How does a small helical protein hold a surface that offers grease and charge side by side? The surface belongs to a LytTR family transcriptional regulator from Spirosoma rhododendri, and the sequence shown may be only one domain of it. Its strands present Tyr45, Ile47, Leu57 and Val58, which want to be covered, next to Arg55 and Glu56, which want partners of opposite charge or good hydrogen bonds. Nearby loops add Ala26, Gly27, Asn44 and Ala59, where little but backbone and small side chains is on offer.

Structures and binding outcomes here are all computed: a model scores predicted interfaces, and nothing is measured.

Target sequence: MNSPSVSDKTSPPSSSNPVENRVKLAGTPAFDPASVIYLEGSGNYTIIHFTDGRRELVAMTLVVVAKQLPALLRVHKSYAIAVTGIGHLRWVGKVNSKRALVITMRNQAQIAVSRRRGAQMAPVLSQRTGIIIGQPLAKM

Starting binder, 69 residues: NIFNRLRDIAIRQLKRKYRRIEKELRRMFKELGIKDKKLIKEILREVRIKMVKEFNEKIDKILKIMKEQ

The two are predicted to dock like this:
Amino acid sequence: MNSPSVSDKTSPPSSSNPVENRVKLAGTPAFDPASVIYLEGSGNYTIIHFTDGRRELVAMTLVVVAKQLPALLRVHKSYAIAVTGIGHLRWVGKVNSKRALVITMRNQAQIAVSRRRGAQMAPVLSQRTGIIIGQPLAKM
Amino acid sequence: NIFNRLRDIAIRQLKRKYRRIEKELRRMFKELGIKDKKLIKEILREVRIKMVKEFNEKIDKILKIMKEQ
């Protein structure tokens, strides 16, 4: 049995509350876009991953969902992420090959940046997160 | 983790179930002579949205049970 939780219908109106900026997708309750840690595309469906660990499946493509969440950064054909949800950044792969930039989200999900964009994206992500990462390649 | 793997399996099963329903509905539309492509797409979209909503509600209930463990 869940702890009883009394609904308080006398809550004051919240004119400065981000509720006015909530996103509504087909078949889902409205949600705060800041509560999203990342999106995972799967064909005609998208999985919304929330900061509290909840997940919601929606019957929309990643392209369509990401347009309604423009603060998220598209890092892969199947992933868009919240920069505030990044826990760690590292290069993966051998020194003499093109390394992949791998993002570990705070919920432990590991997301590879597309190899095409990794070198360009690494400084942007490092600057926005304050996470210092090593060089992608030895000097050639 | 094991829950995420089970959820991925359940999502694949949901997608397969929808494809079977879609095929069956398209056959019924053909039998009934319904050829309006916009109407067909909207009906199929609403079925898929409803199935996903019910799926999410079931997952939420399972998660509540697991958190109480």

In the starting model, two binder helices share the work. Helix 1 sets Asn4 and Arg7 on the target's Arg55, Ile11 on Ile47 and Leu57, and Lys15 by Ser42 and Tyr45. Helix 2 brings Arg48, Ile49, Val52, Phe55 and Asn56 to the loops and to the strand residues from Leu57 to Ala59. This design is the first reference, and each mutant is compared with the reference of its moment.

## Leu14Asn

Problem: Leu14, on helix 1 of the binder, makes only slight contact with the target's Leu57. Could Leu14Asn give the binder a tighter hold on the target?

Solution: No, the predicted hold is looser, and the reference stays. Asn14 lightly touches Tyr45 and Leu57. Elsewhere, the binder's Lys53 gains contact with Gly27 while Arg48 loses its contact with Ala59. A likely reason is that a polar amide suits the greasy Leu57 less well than leucine does.

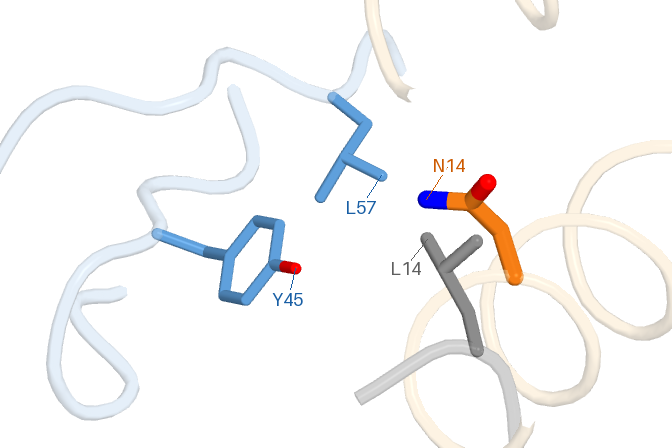
Close-up of Leu14Asn beside target residues Tyr45 and Leu57, with the old side chain in gray, the new one in orange and the target's residues in blue. Here and below, any dashes link polar atoms that lie close in one sampled model; the text counts only contacts that most of the models share.

## Tyr18Asn

Problem: Further along helix 1, Tyr18 lies lightly against the target's Tyr45. What is the binding outcome of Tyr18Asn?

Solution: A predicted reduction, so the edit is dropped. Asn18 does form a hydrogen bond to Tyr45, yet the mutant still ranks lower. The inference is that the lost aromatic bulk matters more than the new polar contact.

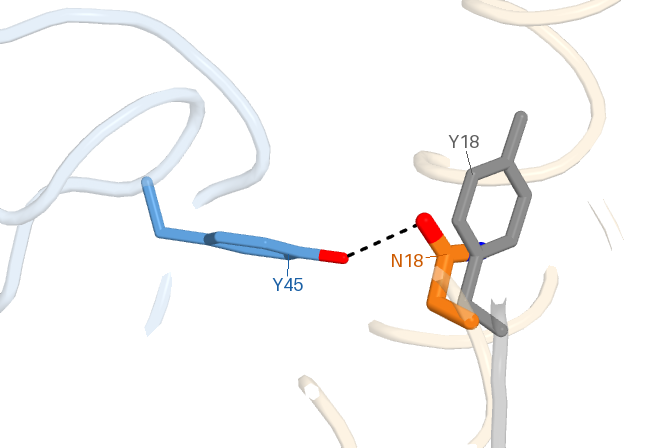
Close-up of Tyr18Asn beside the target's Tyr45.

## Glu68Leu

Problem: Glu68 sits near the end of helix 2 and has no steady contact with the target. Compare the Glu68Leu mutant with the reference: which is predicted to bind more tightly?

Solution: Neither; the model rates them about equal, and the reference is unchanged. Leu68 finds no steady contact either. With nothing gripped before or after, a change from charged to greasy probably has little to act on.

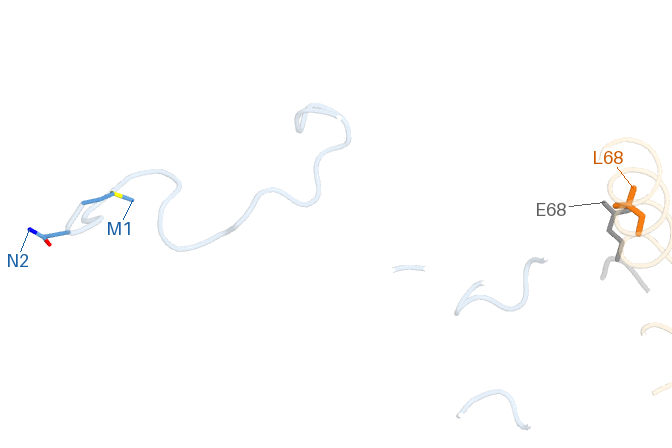
Close-up of Glu68Leu, with target residues Met1 and Asn2 drawn.

## Asn56Arg

Problem: Asn56, on helix 2, hydrogen-bonds to the target's Glu56 and to the backbone of Leu57, and packs against both residues. Arginine would bring a positive charge to Glu56. Does Asn56Arg undermine what the reference already does well?

Solution: Yes, the prediction is that it undermines it, and Asn56 stays. Arg56 gains a salt bridge with Glu56 and a hydrogen bond to the backbone of Gly27, but gives up its contacts with Leu57. Arg48 also loses Ala59, and Val52 loses Val58. Perhaps the new charge pair does not repay the lost hold on Leu57.

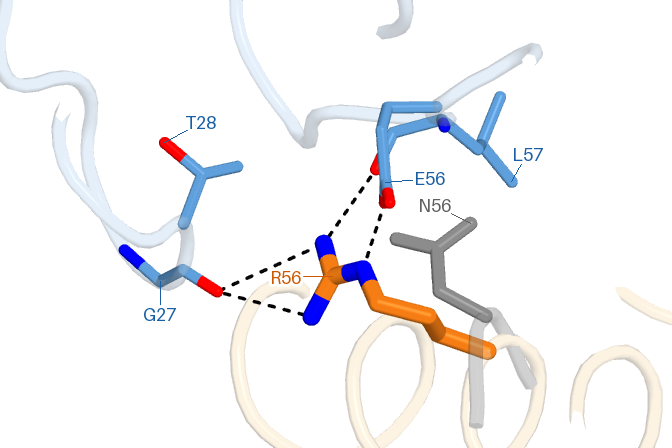
Close-up of Asn56Arg beside target residues Gly27, Thr28, Glu56 and Leu57.

## Met28Lys with Arg48Lys

Problem: Two edits arrive together. Met28, on helix 1, has no steady contact. Arg48, on helix 2, hydrogen-bonds to the backbone of the target's Asn44 and Ala59 and packs on Tyr45 and Ala59. Should the pair be considered a gain-of-binding variant?

Solution: Yes, it gains binding in the prediction, and both edits are carried into the new reference. Lys28 still touches nothing steadily. Lys48 keeps the packing on Tyr45 and Ala59 but loses the hydrogen bonds. The contacts therefore do not explain the gain, and no trial separates the two edits.

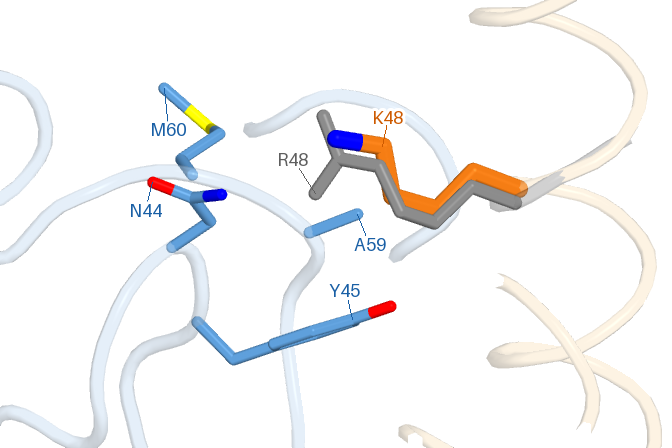
Close-up of Arg48Lys beside target residues Asn44, Tyr45, Ala59 and Met60.

## Tyr18Thr

Problem: Tyr18 still rests lightly on the target's Tyr45. Threonine is smaller and keeps a hydroxyl. Could Tyr18Thr give a tighter hold?

Solution: No, the hold is predicted to be much looser, and tyrosine remains. Like asparagine before it, Thr18 hydrogen-bonds to Tyr45, and again that is not enough. Both results fit the idea that this position needs the size of an aromatic ring.

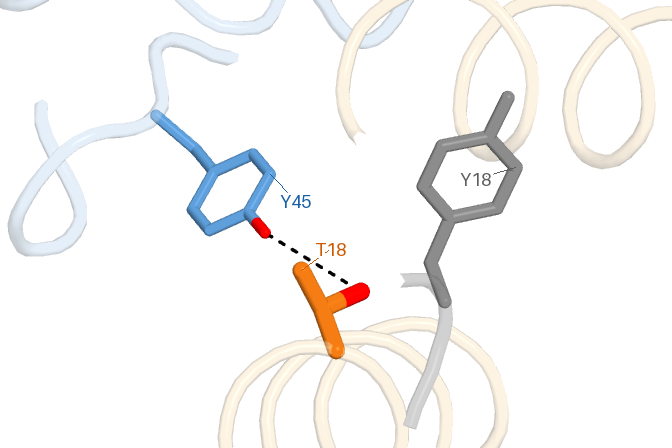
Close-up of Tyr18Thr beside the target's Tyr45.

## Ile11Leu

Problem: In the current reference, Ile11 on helix 1 packs against the target's Ile47. Leucine is just as greasy, with its branch one carbon further out. What is the binding outcome of Ile11Leu?

Solution: A large predicted reduction; the edit is not kept. Leu11 leaves Ile47 and packs on Leu57 instead. One aliphatic contact replaces another, so the contacts alone do not account for so big a drop.

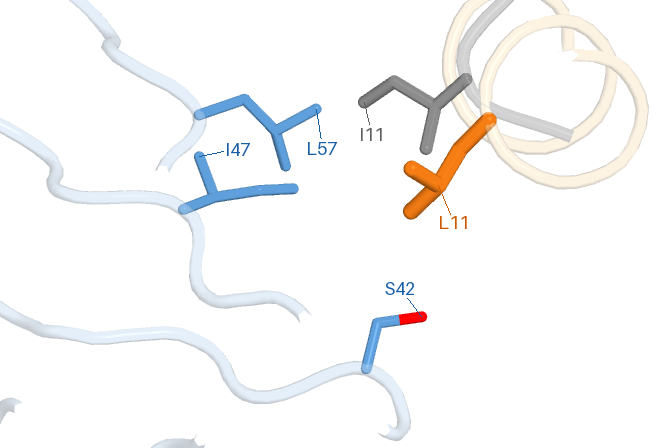
Close-up of Ile11Leu beside target residues Ser42, Ile47 and Leu57.

## Lys15Tyr with Lys48Tyr

Problem: Lys15, on helix 1, hydrogen-bonds to the target's Ser42 and packs on Tyr45. Lys48, on helix 2, packs on Tyr45 and Ala59. Compare the mutant carrying tyrosine at both positions with the reference: which binds more tightly in the model?

Solution: The reference does, by a wide margin, and both lysines stay. The tyrosines do make contacts: each packs on Asn44 and hydrogen-bonds there, Tyr15 to the residue and Tyr48 to its backbone. But the bond to Ser42 goes, and Val52 loses Tyr45. Two bulky rings may crowd this region, though the trial cannot say which edit costs more.

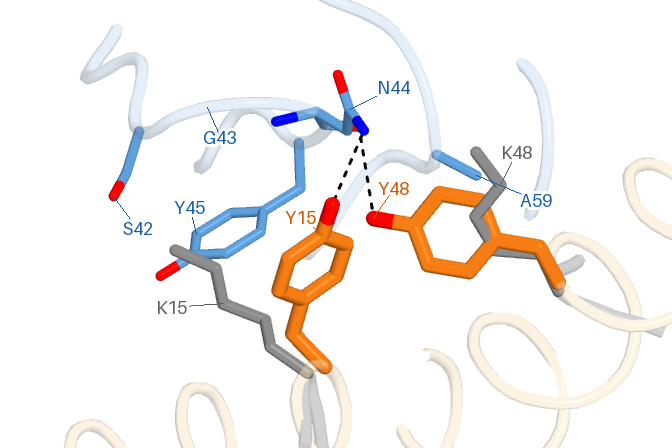
Close-up of Lys15Tyr and Lys48Tyr beside target residues Ser42, Gly43, Asn44, Tyr45 and Ala59.

## Ile49Glu with Lys53Trp

Problem: Ile49, on helix 2, packs on the target's Ala26, and Lys53, one turn along, lightly touches Gly27. Does the pair Ile49Glu and Lys53Trp undermine what the reference already does well?

Solution: Yes, and severely, according to the prediction; neither edit is kept. Glu49 still packs on Ala26 and Trp53 still grazes Gly27, so the contact pattern hardly moves. A charged side chain is probably a poorer match for Ala26 than isoleucine, but the share owed to each edit is unknown.

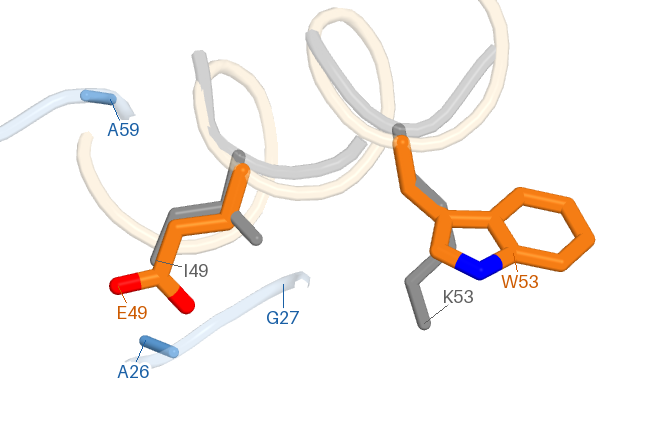
Close-up of Ile49Glu and Lys53Trp beside target residues Ala26, Gly27 and Ala59.

## Arg7Gln

Problem: Arg7, on helix 1, packs on the target's Arg55, which puts two positive charges close together. Glutamine is neutral and can still hydrogen-bond. Should Arg7Gln be considered a gain-of-binding variant?

Solution: Yes, it is predicted to gain binding, and Gln7 joins the reference. It hydrogen-bonds to both the side chain and the backbone of Arg55 while still packing there. The backbone of Asn4 also gains a hydrogen bond to Arg55, while Asn56 loses its bond to Glu56. Relief of the like-charge clash is the likely reason.

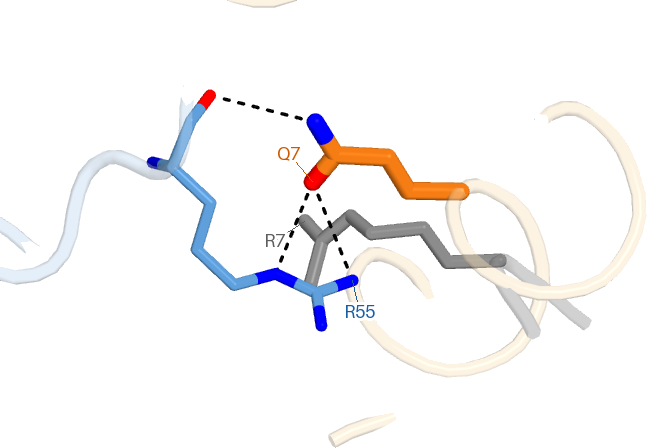
Close-up of Arg7Gln beside the target's Arg55.

## Asn56Ile

Problem: Asn56 now packs on the target's Glu56 and hydrogen-bonds to the backbone of Leu57. Could Asn56Ile, which trades the amide for grease, give a tighter hold?

Solution: No, a far looser one is predicted, and Asn56 stays. The model cannot place this mutant on the target with confidence, so its new contacts are unknown. An isoleucine side chain cannot form the hydrogen bond to Leu57, which may be part of the cost.

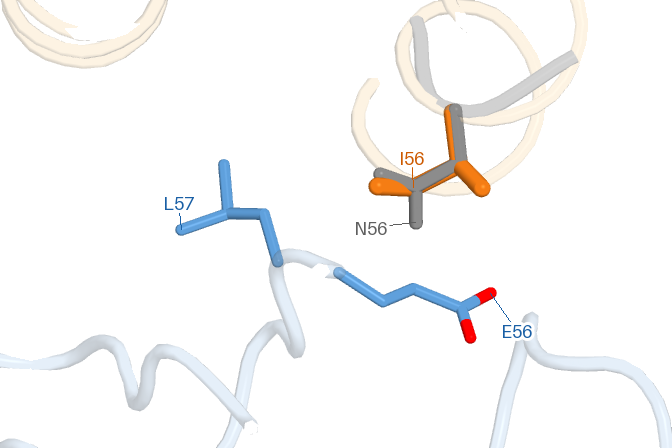
Close-up of Asn56Ile, laid onto the earlier design's pose, beside target residues Glu56 and Leu57.

## Arg16Lys

Problem: Arg16, on helix 1, has no steady contact with the target. What is the binding outcome of Arg16Lys?

Solution: No meaningful shift is predicted, and the reference keeps its arginine. Lys16 has no steady contact either. The edit preserves the positive charge at a spot the target does not reach, which fits a flat result.

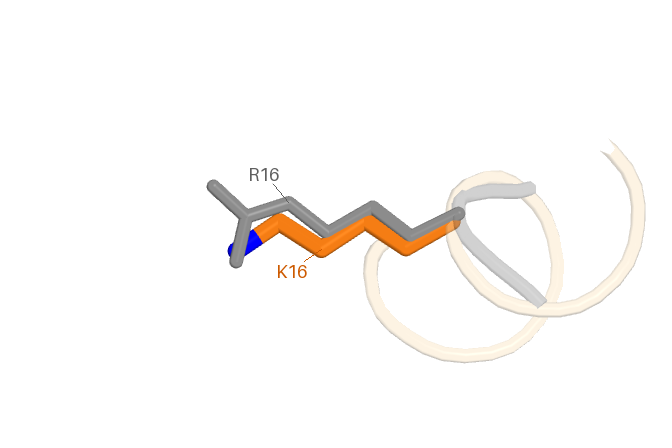
Close-up of Arg16Lys, with no target residue near enough to be drawn.

## Asp8Ile

Problem: Asp8, on helix 1, forms a salt bridge with the target's Arg55. Compare the Asp8Ile mutant with the reference: which is expected to bind more tightly?

Solution: The reference, by a large predicted margin, so Asp8 remains. Ile8 has no steady contact. Asn4 gains a side-chain hydrogen bond to Arg55, but Gln7 loses its bond to that residue's backbone, Lys15 loses its packing on Ser42, and Val52 its packing on Ala59. Losing the one negative charge paired with Arg55 is the likely reason.

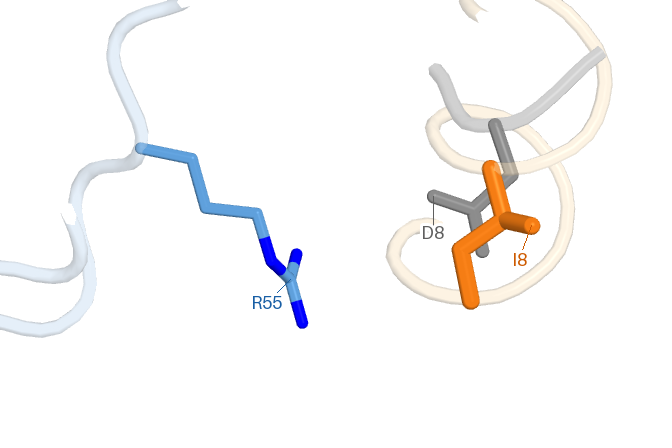
Close-up of Asp8Ile beside the target's Arg55.

## Phe55Trp

Problem: Phe55, on helix 2, packs on the target's Leu57. Tryptophan is also aromatic, but larger. Does Phe55Trp undermine what the reference already does well?

Solution: Yes, the model predicts that it does, and phenylalanine stays. Trp55 still packs on Leu57, but around Arg55 the backbone bond from Asn4 disappears, as do Gln7's packing and its bond to the Arg55 backbone. The extra bulk may disturb the fit nearby.

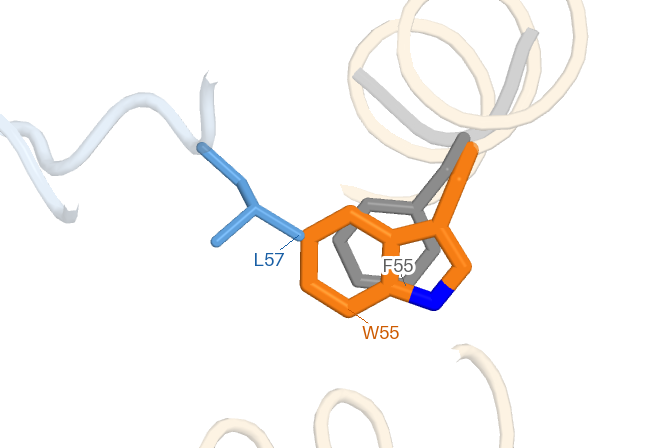
Close-up of Phe55Trp beside the target's Leu57.

## Arg16Lys with Asp60Glu

Problem: Arg16 on helix 1 and Asp60 on helix 2 both lack steady contact with the target. Should this pair of edits be considered a gain-of-binding variant?

Solution: No, binding is predicted to be neutral, and neither edit is adopted. Lys16 and Glu60 also make no steady contact. Each edit keeps its charge, so little changes that the target could feel.

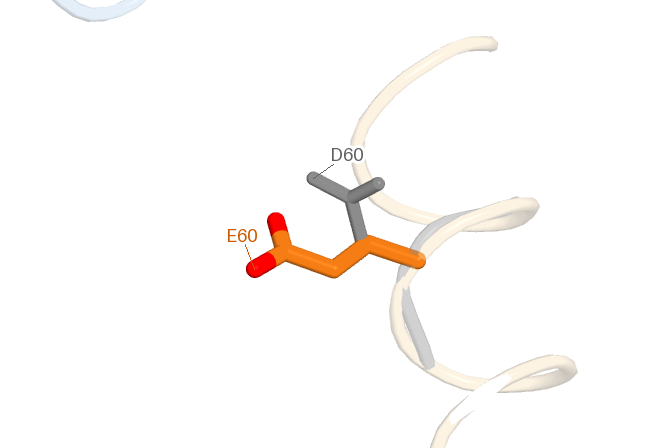
Close-up of Asp60Glu, with no target residue near enough to be drawn.

## Leu14Met with Asn56Tyr

Problem: Leu14 lightly touches the target's Leu57, while Asn56 packs on Glu56 and hydrogen-bonds to the backbone of Leu57. Could Leu14Met and Asn56Tyr together give a tighter hold?

Solution: No, a much looser hold is predicted, and both old residues stay. The model finds no reliable placement for this mutant, so there are no new contacts to read. Tyrosine's bulk in place of the compact amide is one possible cause, but the edits are not separated.

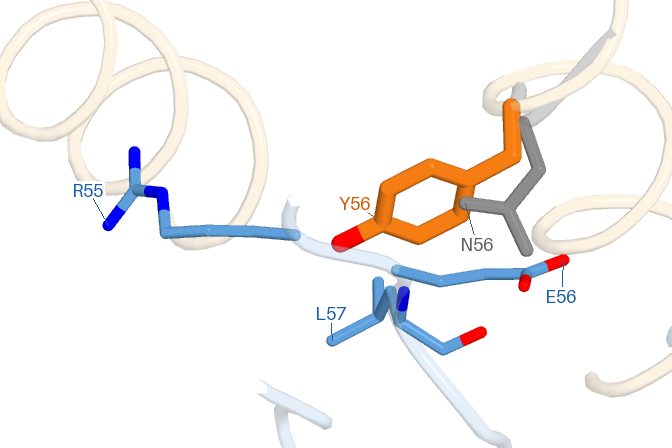
Close-up of Asn56Tyr, laid onto the earlier design's pose, beside target residues Arg55, Glu56 and Leu57.

## Ile11Leu on the current reference

Problem: The surroundings have changed since this edit first appeared: position 7 is now glutamine, and Ile11 packs on the target's Leu57. What is the binding outcome of Ile11Leu here?

Solution: No meaningful shift is predicted, and isoleucine is retained. Leu11 packs on both Ile47 and Leu57, but Asn4 loses its packing on Arg55 and Gln7 loses both hydrogen bonds there. Added greasy contact may offset the lost polar ones.

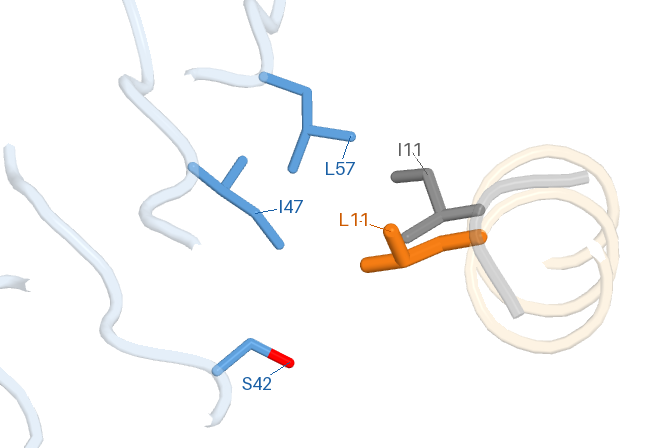
Close-up of Ile11Leu beside target residues Ser42, Ile47 and Leu57.

## The final design

The best design overall is the last reference, which carries Met28Lys, Arg48Lys and Arg7Gln. It is predicted to bind far better than the start.

Final binder: NIFNRLQDIAIRQLKRKYRRIEKELRRKFKELGIKDKKLIKEILREVKIKMVKEFNEKIDKILKIMKEQ

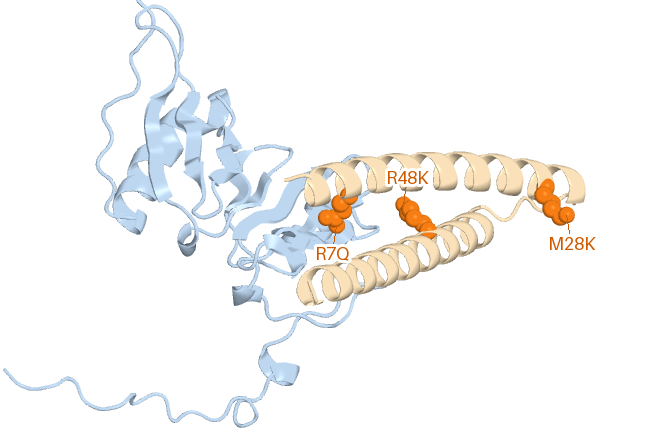
The whole final complex, with the target in pale blue, the binder in pale orange and the side chains that differ from the start as orange spheres.

## What this target wants from a binder

The predictions favor meeting the target's Arg55 with a negative charge at position 8 and a neutral hydrogen-bonding side chain at position 7, not with another positive charge. They favor asparagine at 56, beside Glu56 and Leu57: arginine and isoleucine both lose there, and tyrosine loses in a paired trial.

Over the greasy strand residues, they favor phenylalanine over tryptophan at 55 and leucine over asparagine at 14. Position 11 takes an aliphatic side chain, but whether leucine can replace isoleucine depends on the background. Position 18 wants its tyrosine, since smaller polar residues lose even when they hydrogen-bond to Tyr45.

Near Ser42, Tyr45 and Ala59, lysines at 15 and 48 are preferred to a pair of tyrosines. Isoleucine at 49 with lysine at 53 is preferred to glutamate with tryptophan. In both cases the blame within the pair is unresolved, as is the credit between Met28Lys and Arg48Lys. Positions 16, 60 and 68, away from steady contact, tolerate the edits tried but offer no predicted gain.